# A nanobody against a putative NUDIX hydrolase from Salmondvirus

The starting design is a 123-residue nanobody with no reliably predicted position on its target, a putative NUDIX hydrolase from Salmondvirus. All structures and binding outcomes described here are computed rather than measured.

Target sequence: MKVILTLDEGDGRKPRKQSGVIPYRYNDEGDLEICMIRTKHANNWGLPKGGKEPDLSLEASAIKEAMEEAGLRGVPGKKIAKMEYVKGSTGRLQKVTWFLMQVHEELDNYLEVHQRERRWFSAEDALKKIDRDWKPVLKQAIKKLELGAS

Starting nanobody: QVQLVESGGGLVQAGGSLRLSCAASGRTSSNRIMGWFRQAPGKERESVAAIIILLDYTHYADSVKGRFTISRDNSKNTVYLQMNSLKPEDTAVYYCAARRGVRLPGEKPTFYWGQGTQVTVSS

Modelled complex:
């Protein structure tokens, strides 16, 4: 699935590659939960993502961002979506590749713990609270989890 | 626990229609997908149609696309399978199913099954 957030072609530079994860788990009742992050005092919730590291795959870069931004480790899963948008601060086109990650460990001490809030949401609440622009990515993640288990 | 009660099966002529219903009771808030499977004599149980509850996303087996429609009642824990243009090949026991995700990494999904209802399509 490809999600295009703006029709702007940006400033003409080659797109910047990014990757991120949709961190998930199932609680004791078997309900799907999504871990989301935000900058402290921000209104919008998002998902861990960042630029592709030159010496890492897109998947490995996304796993690194999950650790650094959210203190999460897990089993990497399927690539589920690509997203394009123009970054307002630079005018450069961004391309983000999204991977599922089933979380099995949460660390209390991680690189961005003082800059970020980390929280688990029910899948329903996650869809309500996520930044509107990321909602299609989260919907695709839920669909793939449901269909992939059949 | 989730309990599933099916109804609407029976005998019908080829080209006819049937509507199956499945009422879910118990702890249904955790159900993420509900759907219908069928099993004909001597064959493996196969998926027919499914609905992802949170997304209202529907999925159909190729053999039933355009003929069968899955739906649900938003105010009740009931799903329906409208079966039109029935063929003798649709003859099977039809099972309602509900599925939850795994609780721990590596755990298998939990399935809840109804008792099954016979659908017989005569030529």
């Amino acid at each position: 699935m490809k999600v295009i957030l703006t029709l702007d072609e940006g400033d003409g530079r080659k797109p910047r590659k990014q990757s991120g994860v949709i961190p998930y788990r199932y609680n004791d009742e078997g309900d799907l939960e999504i871990c989301m992050i935000r900058t402290k005092h921000a209104n919008n919730w998002g998902l861990p993502k960042g630029g592709k590291e030159p010496d890492l795959s897109l998947e490995a870069s996304a796993i690194k961002e999950a650790m650094e931004e959210a203190g999460l480790r897990g089993v990497p899963g399927k690539k589920i979506a690509k997203m394009e948008y123009v970054k307002g601060s630079t005018g450069r086109l961004q391309k983000v590749t999204w991977f599922l990650m089933q979380v099995h460990e949460e660390l209390d001490n991680y690189l961005e713990v003082h800059q970020r809030e980390r929280r688990w949401f029910s899948a329903e609440d996650a869809l309500k609270k996520i930044d509107r622009d990321w909602k299609p990515v989260l919907k695709q993640a839920i669909k793939k989890l449901e269909l992939g288990a059949s | 626990q989730v309990q599933l009660v099916e109804s609407g099966g029976g005998l019908v002529q080829a080209g006819g229609s049937l509507r199956l219903s499945c009422a879910a009771s118990g702890r249904t808030s955790s159900n993420r997908i509900m759907g219908w499977f069928r099993q004909a004599p001597g064959k493996e149980r196969e998926s027919v149609a499914a609905i992802i509850i949170l997304l209202d996303y529907t999925h159909y087996a190729d053999s039933v696309k355009g003929r069968f429609t899955i739906s649900r009642d938003n105010s009740k824990n009931t799903v329906y399978l409208q079966m039109n243009s029935l063929k003798p090949e649709d003859t099977a026991v039809y099972y309602c199913a509900a599925r939850r995700g795994v609780r721990l990494p590596g755990e298998k999904p939990t399935f809840y099954w109804g008792q099954g209802t016979q659908v017989t399509v005569s030529s």

Residues are numbered sequentially along each chain, not by an antibody scheme, and belong to the nanobody unless marked as the target's. Each mutant is made from the best design so far, the incumbent, and compared with it.

## The three binding loops

Consider lysine in place of Arg32 in CDR1, with leucines in place of Gly101 and Pro105 in CDR3. Relative to the incumbent, predicted affinity is lowered. Neither design docks convincingly, so contacts cannot explain the difference.

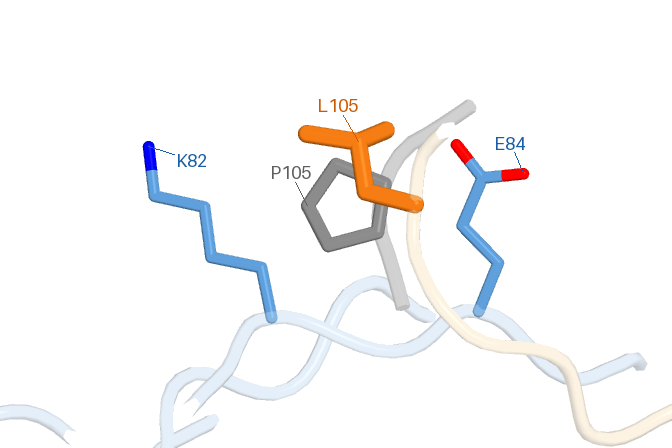
Leucine (orange) in place of Pro105 (gray), with target Lys82 and Glu84 (blue) and the old binder overlaid on the new pose. In every panel, a dashed line is a polar contact in that particular model; the description keeps to bonds found in a majority of the models.

Tyrosine in place of Arg99 weakens predicted binding. CDR3 exchanges a positive charge for an aromatic ring, but the placement remains too uncertain to assign either a partner.

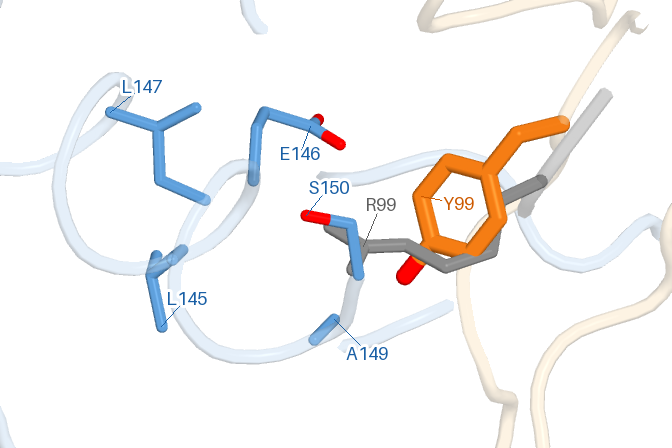
Tyrosine in place of Arg99, with target residues Leu145 through Ser150.

Tyrosine in place of Ser30, asparagine in place of Arg99 and phenylalanine in place of Arg103 together count as a loss for predicted binding. Adding aromatic surface to CDR1 and CDR3 while removing two charges yields no defined interface.

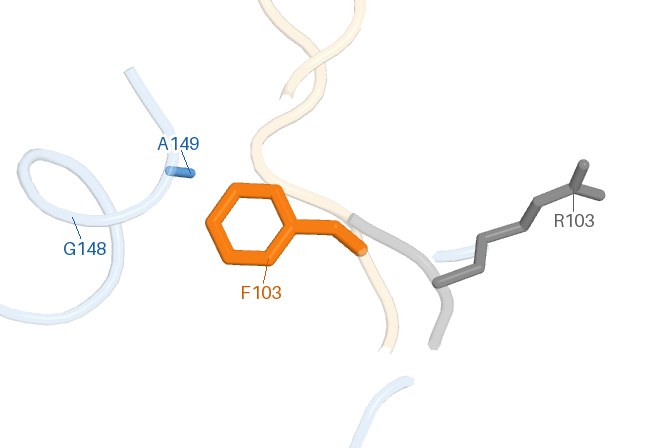
Phenylalanine in place of Arg103, with target Gly148 and Ala149 and the old binder overlaid on the new pose.

For glycine in place of Arg32, tryptophan in place of Tyr57 in CDR2 and glutamate in place of Arg103, the prediction is a decline in affinity. All three loops change, again without trustworthy contacts to interpret.

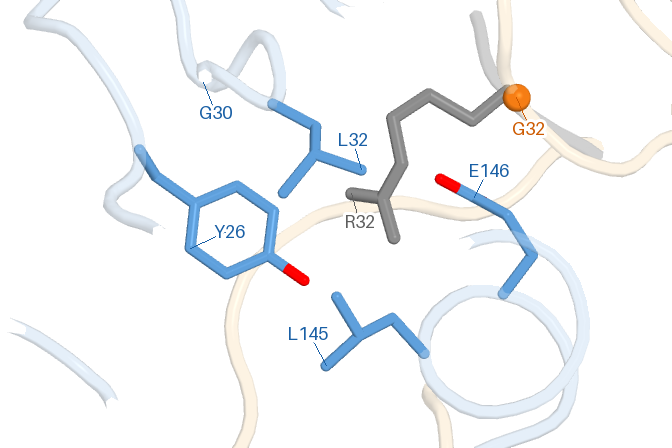
Glycine in place of Arg32, with target Tyr26, Gly30, Leu32, Leu145 and Glu146.

With lysine in place of Arg32, valine in place of Ile33 and aspartate in place of Tyr57, the nanobody is expected to bind far more tightly. It now has a well-defined position. In CDR1, Lys32 forms a salt bridge with Asp31 on a target strand, and both Lys32 and Val33 rest against Glu146 on the target's C-terminal helix. In CDR2, Asp57 lies against target Lys143 and pairs with its charge.

Two complementary charge pairs plausibly fix the orientation. No single mutation can take the credit, however, and Lys32 also appears in the unsuccessful first mutant. All three are carried forward.

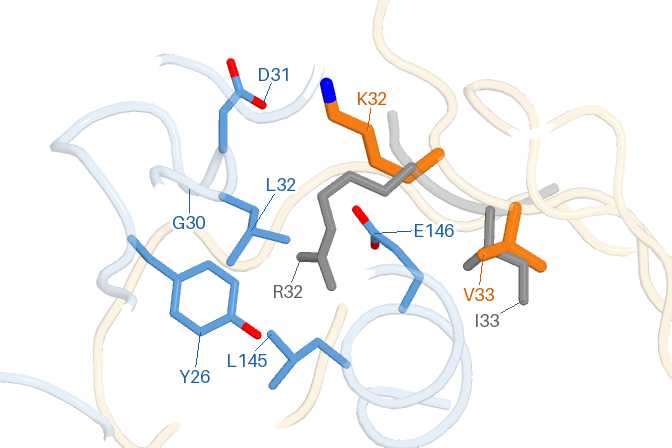
Lysine in place of Arg32 and valine in place of Ile33, with target residues including Asp31 and Glu146.

## CDR3, CDR2 and the target's C-terminal helix

Once glycine is put in place of Leu104, the modelled interaction is strengthened. Neither residue keeps a contact with the target, so the benefit may be indirect, perhaps through greater backbone freedom in CDR3. Gly104 joins the incumbent.

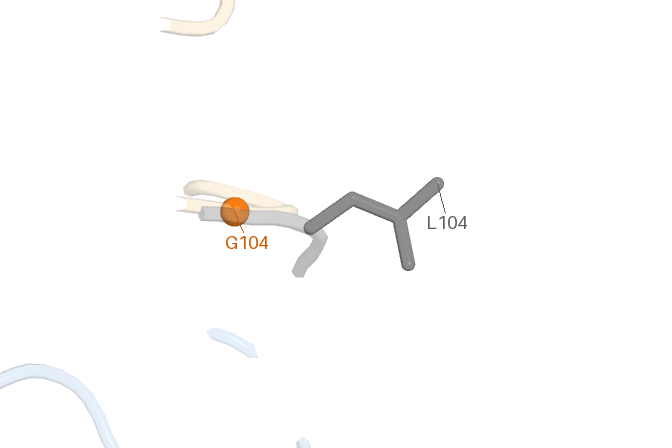
Glycine in place of Leu104, with no target residue near enough to draw.

Consider phenylalanine in place of Asp57, glycine in place of Val102 and alanine in place of Pro109. Predicted affinity is sharply lowered. Phe57 touches target Lys143 and Leu147 but cannot form the salt bridge. Val102 lies against target Tyr26 and shares a backbone hydrogen bond with target Gly30, whereas glycine only grazes the tyrosine. Position 109 brushes target Ala149 either way.

The nanobody also shifts, and Leu54, Thr58 and Phe111 lose contacts with target Ile142, Lys143 and Ser150, respectively. The lost charge pair and valine contacts are both plausible causes.

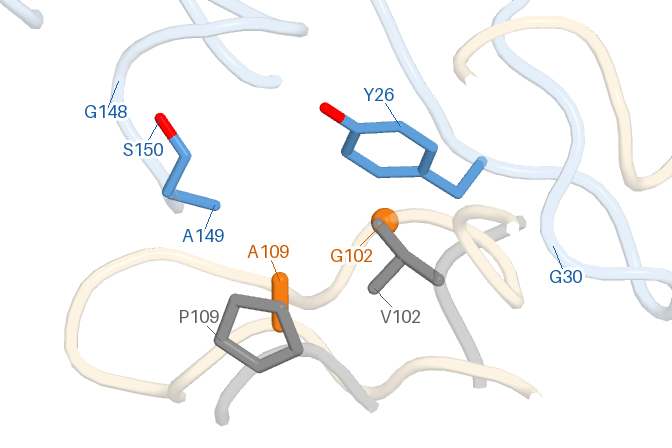
Glycine in place of Val102 and alanine in place of Pro109, with target residues including Tyr26, Gly30 and Ala149.

Leucine in place of Ala50 strengthens predicted binding. The alanine methyl group in CDR2 scarcely reaches target Leu147, while leucine settles against it, probably filling a gap with hydrophobic surface. Leu50 is kept.

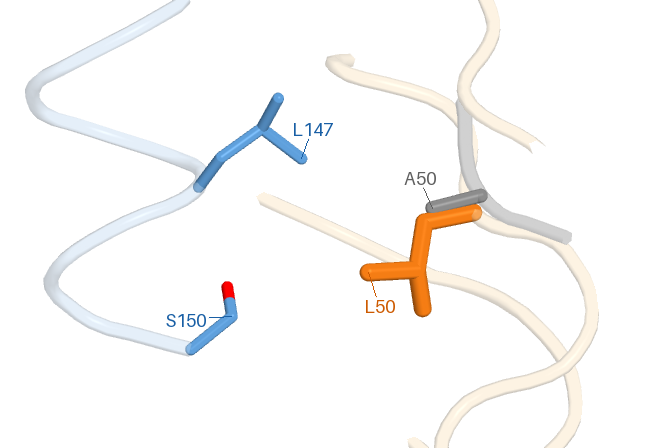
Leucine in place of Ala50, with target Leu147 and Ser150.

Proline in place of Arg103 counts as a heavy loss for predicted binding. Arginine only skims target Asp28, Glu29 and Gly30, yet the mutant no longer docks reliably. Proline restricts the backbone and may, in this sequence background, disturb neighbouring Val102.

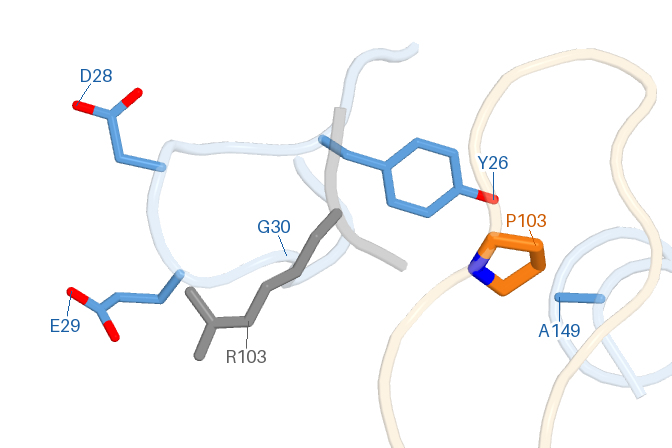
Proline in place of Arg103, overlaid on the earlier pose, with target residues including Asp28, Glu29 and Gly30.

For phenylalanine in place of Leu50, the prediction is a steep decline in affinity. The ring fails to hold leucine's contact with target Leu147. His59 replaces Asp57 in packing against target Lys143, and Arg99 loses its packing against target Ala149 and hydrogen bond to target Ser150. The series suggests a matter of fit: alanine is too short, and phenylalanine too bulky or rigid.

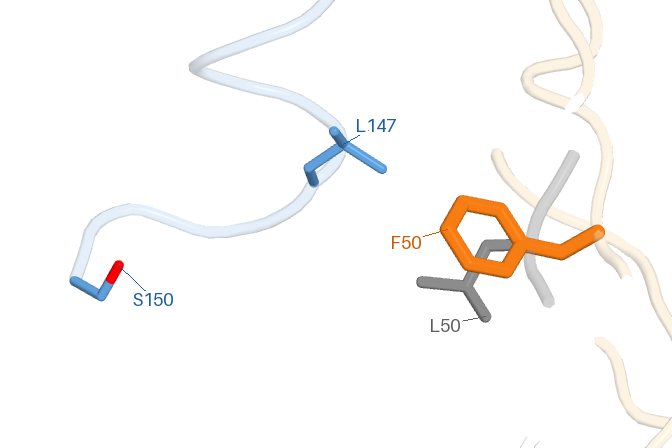
Phenylalanine in place of Leu50, with target Leu147 and Ser150.

## CDR3, CDR1 and the target's acidic turn

With tyrosine in place of Arg103, the nanobody is expected to bind less tightly. Tyrosine makes fuller contact with target Asp28, Glu29 and Gly30 and hydrogen-bonds to the glutamate's backbone, but Asp57 loses its packing against target Lys143. The local gain may not repay that loss, or the removal of a positive charge near two acids.

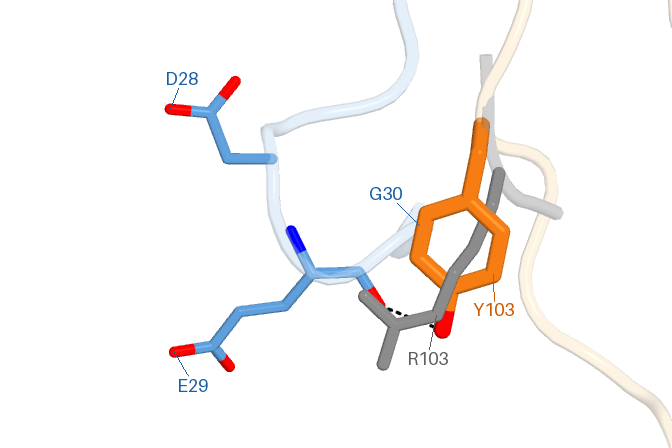
Tyrosine in place of Arg103, with target Asp28, Glu29 and Gly30.

Once methionine is put in place of Thr110, the modelled interaction is roughly preserved. Neither side chain engages the target steadily, which probably explains the tolerance. The incumbent retains threonine.

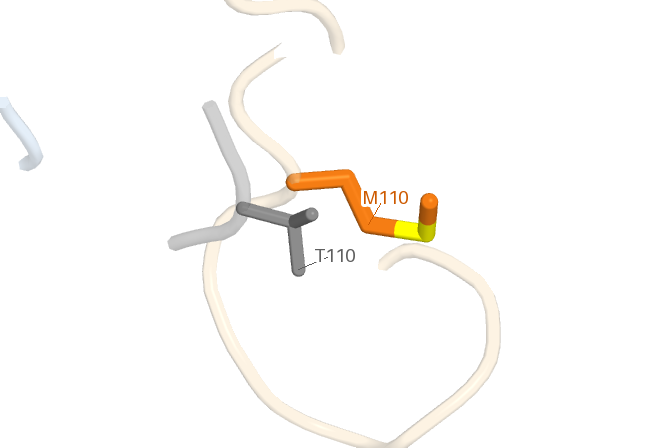
Methionine in place of Thr110, with no target residue near enough to draw.

Consider arginine in place of Lys32, a return to the starting residue. Predicted affinity is greatly lowered. Arginine keeps the salt bridge to target Asp31 and adds both packing and a salt bridge with target Glu146. However, Asp57 no longer packs against target Lys143, and Arg99 loses contacts with target Ala149 and Ser150. The larger charged group may gain its extra partner at the expense of the wider fit.

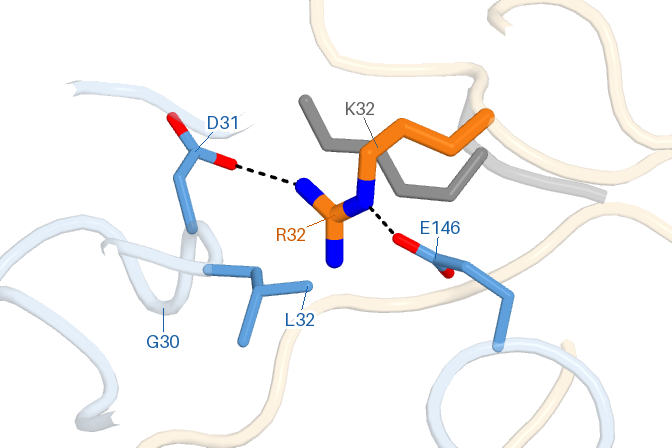
Arginine in place of Lys32, with target Gly30, Asp31, Leu32 and Glu146.

## The target's C-terminus and the loops around it

Valine in place of Pro109 greatly weakens predicted binding. In the incumbent, proline now sits against target Ala149; valine meets target Gly148 instead. The nanobody shifts, and Arg99 loses its hold on target Ala149 and Ser150. The proline ring may shape CDR3 to receive the end of the target chain.

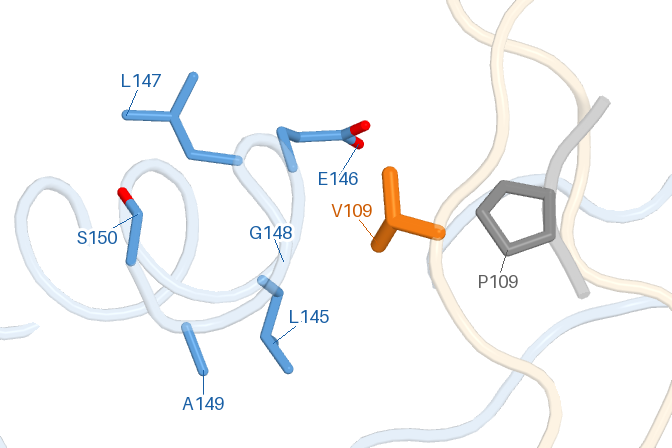
Valine in place of Pro109, with target residues Leu145 through Ser150.

Leucine in place of Ile52 counts as a loss for predicted binding. This CDR2 isoleucine spans target Lys143, Glu146 and Leu147, but its isomer misses the last. Leu50 also loses target Leu147, and Leu54 loses target Leu127. Lys32 switches from target Asp31 to Glu124, while Ser30 gains a hydrogen bond to that aspartate and Pro109 meets target Tyr26. Moving one side-chain branch apparently loosens hydrophobic packing more than the new contacts can offset.

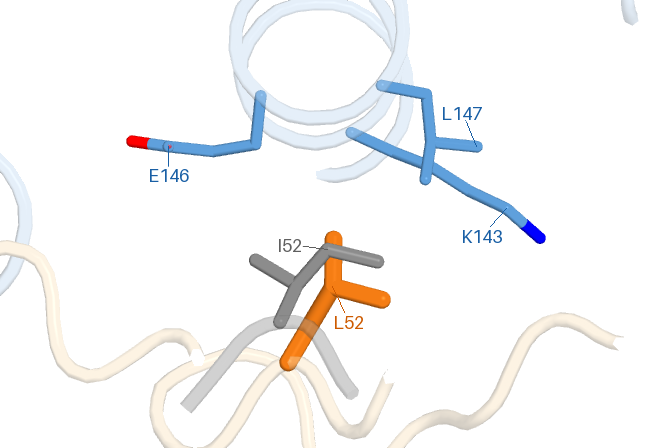
Leucine in place of Ile52, with target Lys143, Glu146 and Leu147.

For leucine in place of Gly101, proline in place of Arg103 and methionine in place of Thr110, the prediction is a large decline in affinity. Position 101 trades glancing contact with target Gly30 and Asp31 for the same with target Glu29 and Gly30, and Met110 finds no steady partner. The Pro103 backbone hydrogen-bonds to target Tyr26, and Val102 reaches target Leu145. But the nanobody moves, and Val33, Leu50 and Asp57 lose their packing along the target helix. That loss is a likely cause, though it cannot be assigned to one mutation.

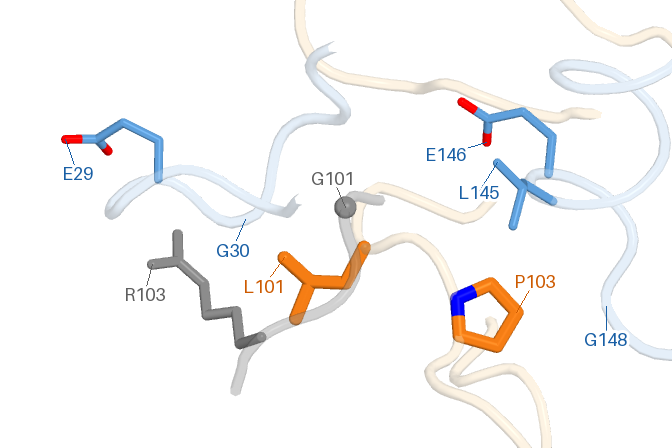
Proline in place of Arg103 and leucine in place of Gly101, with target residues including Glu29, Gly30 and Leu145 and the old binder overlaid on the new pose.

With leucines in place of Asn31 in CDR1 and Ile53 in CDR2, and proline in place of Arg103, the nanobody is expected to bind about as tightly. Positions 31 and 53 make no lasting target contact before or after, proline gives up arginine's faint ones, and Val33 loses target Glu146. Because proline alone is so costly, the leucines appear to compensate, although the contacts do not show how. The incumbent stands.

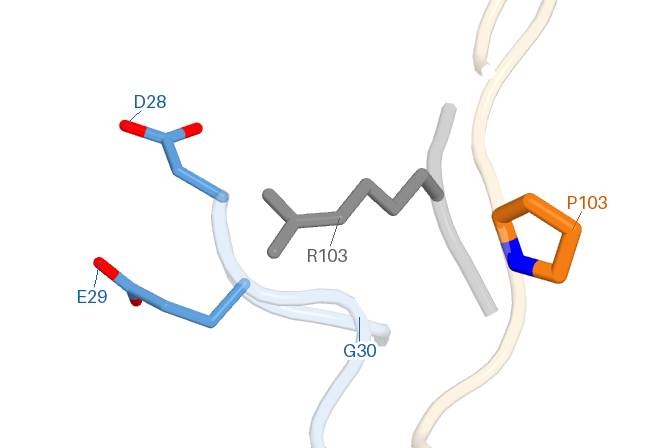
Proline in place of Arg103, with target Asp28, Glu29 and Gly30.

## The whole interface

The best design carries Lys32, Val33, Leu50, Asp57 and Gly104, and is predicted to bind far better than the starting nanobody, through a confidently modelled interface.

Final nanobody: QVQLVESGGGLVQAGGSLRLSCAASGRTSSNKVMGWFRQAPGKERESVALIIILLDDTHYADSVKGRFTISRDNSKNTVYLQMNSLKPEDTAVYYCAARRGVRGPGEKPTFYWGQGTQVTVSS

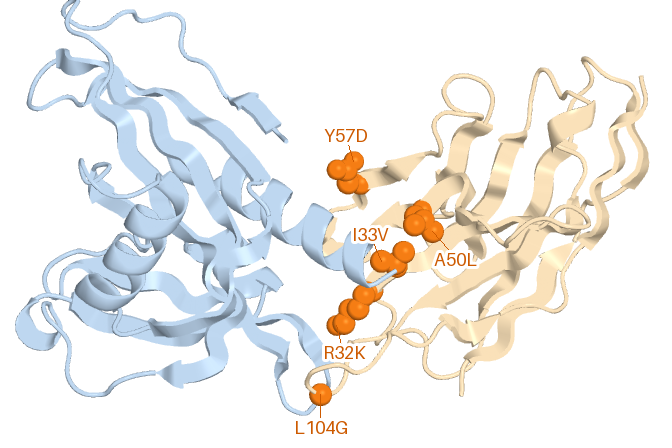
The final complex, with the target pale blue, the nanobody pale orange and side chains that differ from the start as orange spheres.

The predictions favor an aliphatic CDR2 surface against the target's helices. Leu50 and His59 meet target Leu147, and Ile52 spans target Lys143, Glu146 and Leu147. Leu54 covers target Ala123, Glu124, Leu127 and Ile142, while Leu55 lies along target Lys139, Ile142 and Lys143. The roles of Leu54, Leu55 and His59 rest on the modelled structure alone, since no mutant varies them.

Around this patch, the predictions favor complementary charges: Lys32 for target Asp31, Asp57 for target Lys143 and Arg99 for target Glu146, which Val33 also touches. In CDR3, Val102 holds target Tyr26 and Gly30, while Arg99, Pro109 and Phe111 enclose the target's last two residues. Glycine is preferred to leucine at 104.

The predictions argue against phenylalanine at 50, leucine at 52, arginine at 32, valine at 109, and tyrosine or proline as a lone change at 103. Above all, they disfavor gaining a local contact at the cost of packing along the target's C-terminal helix.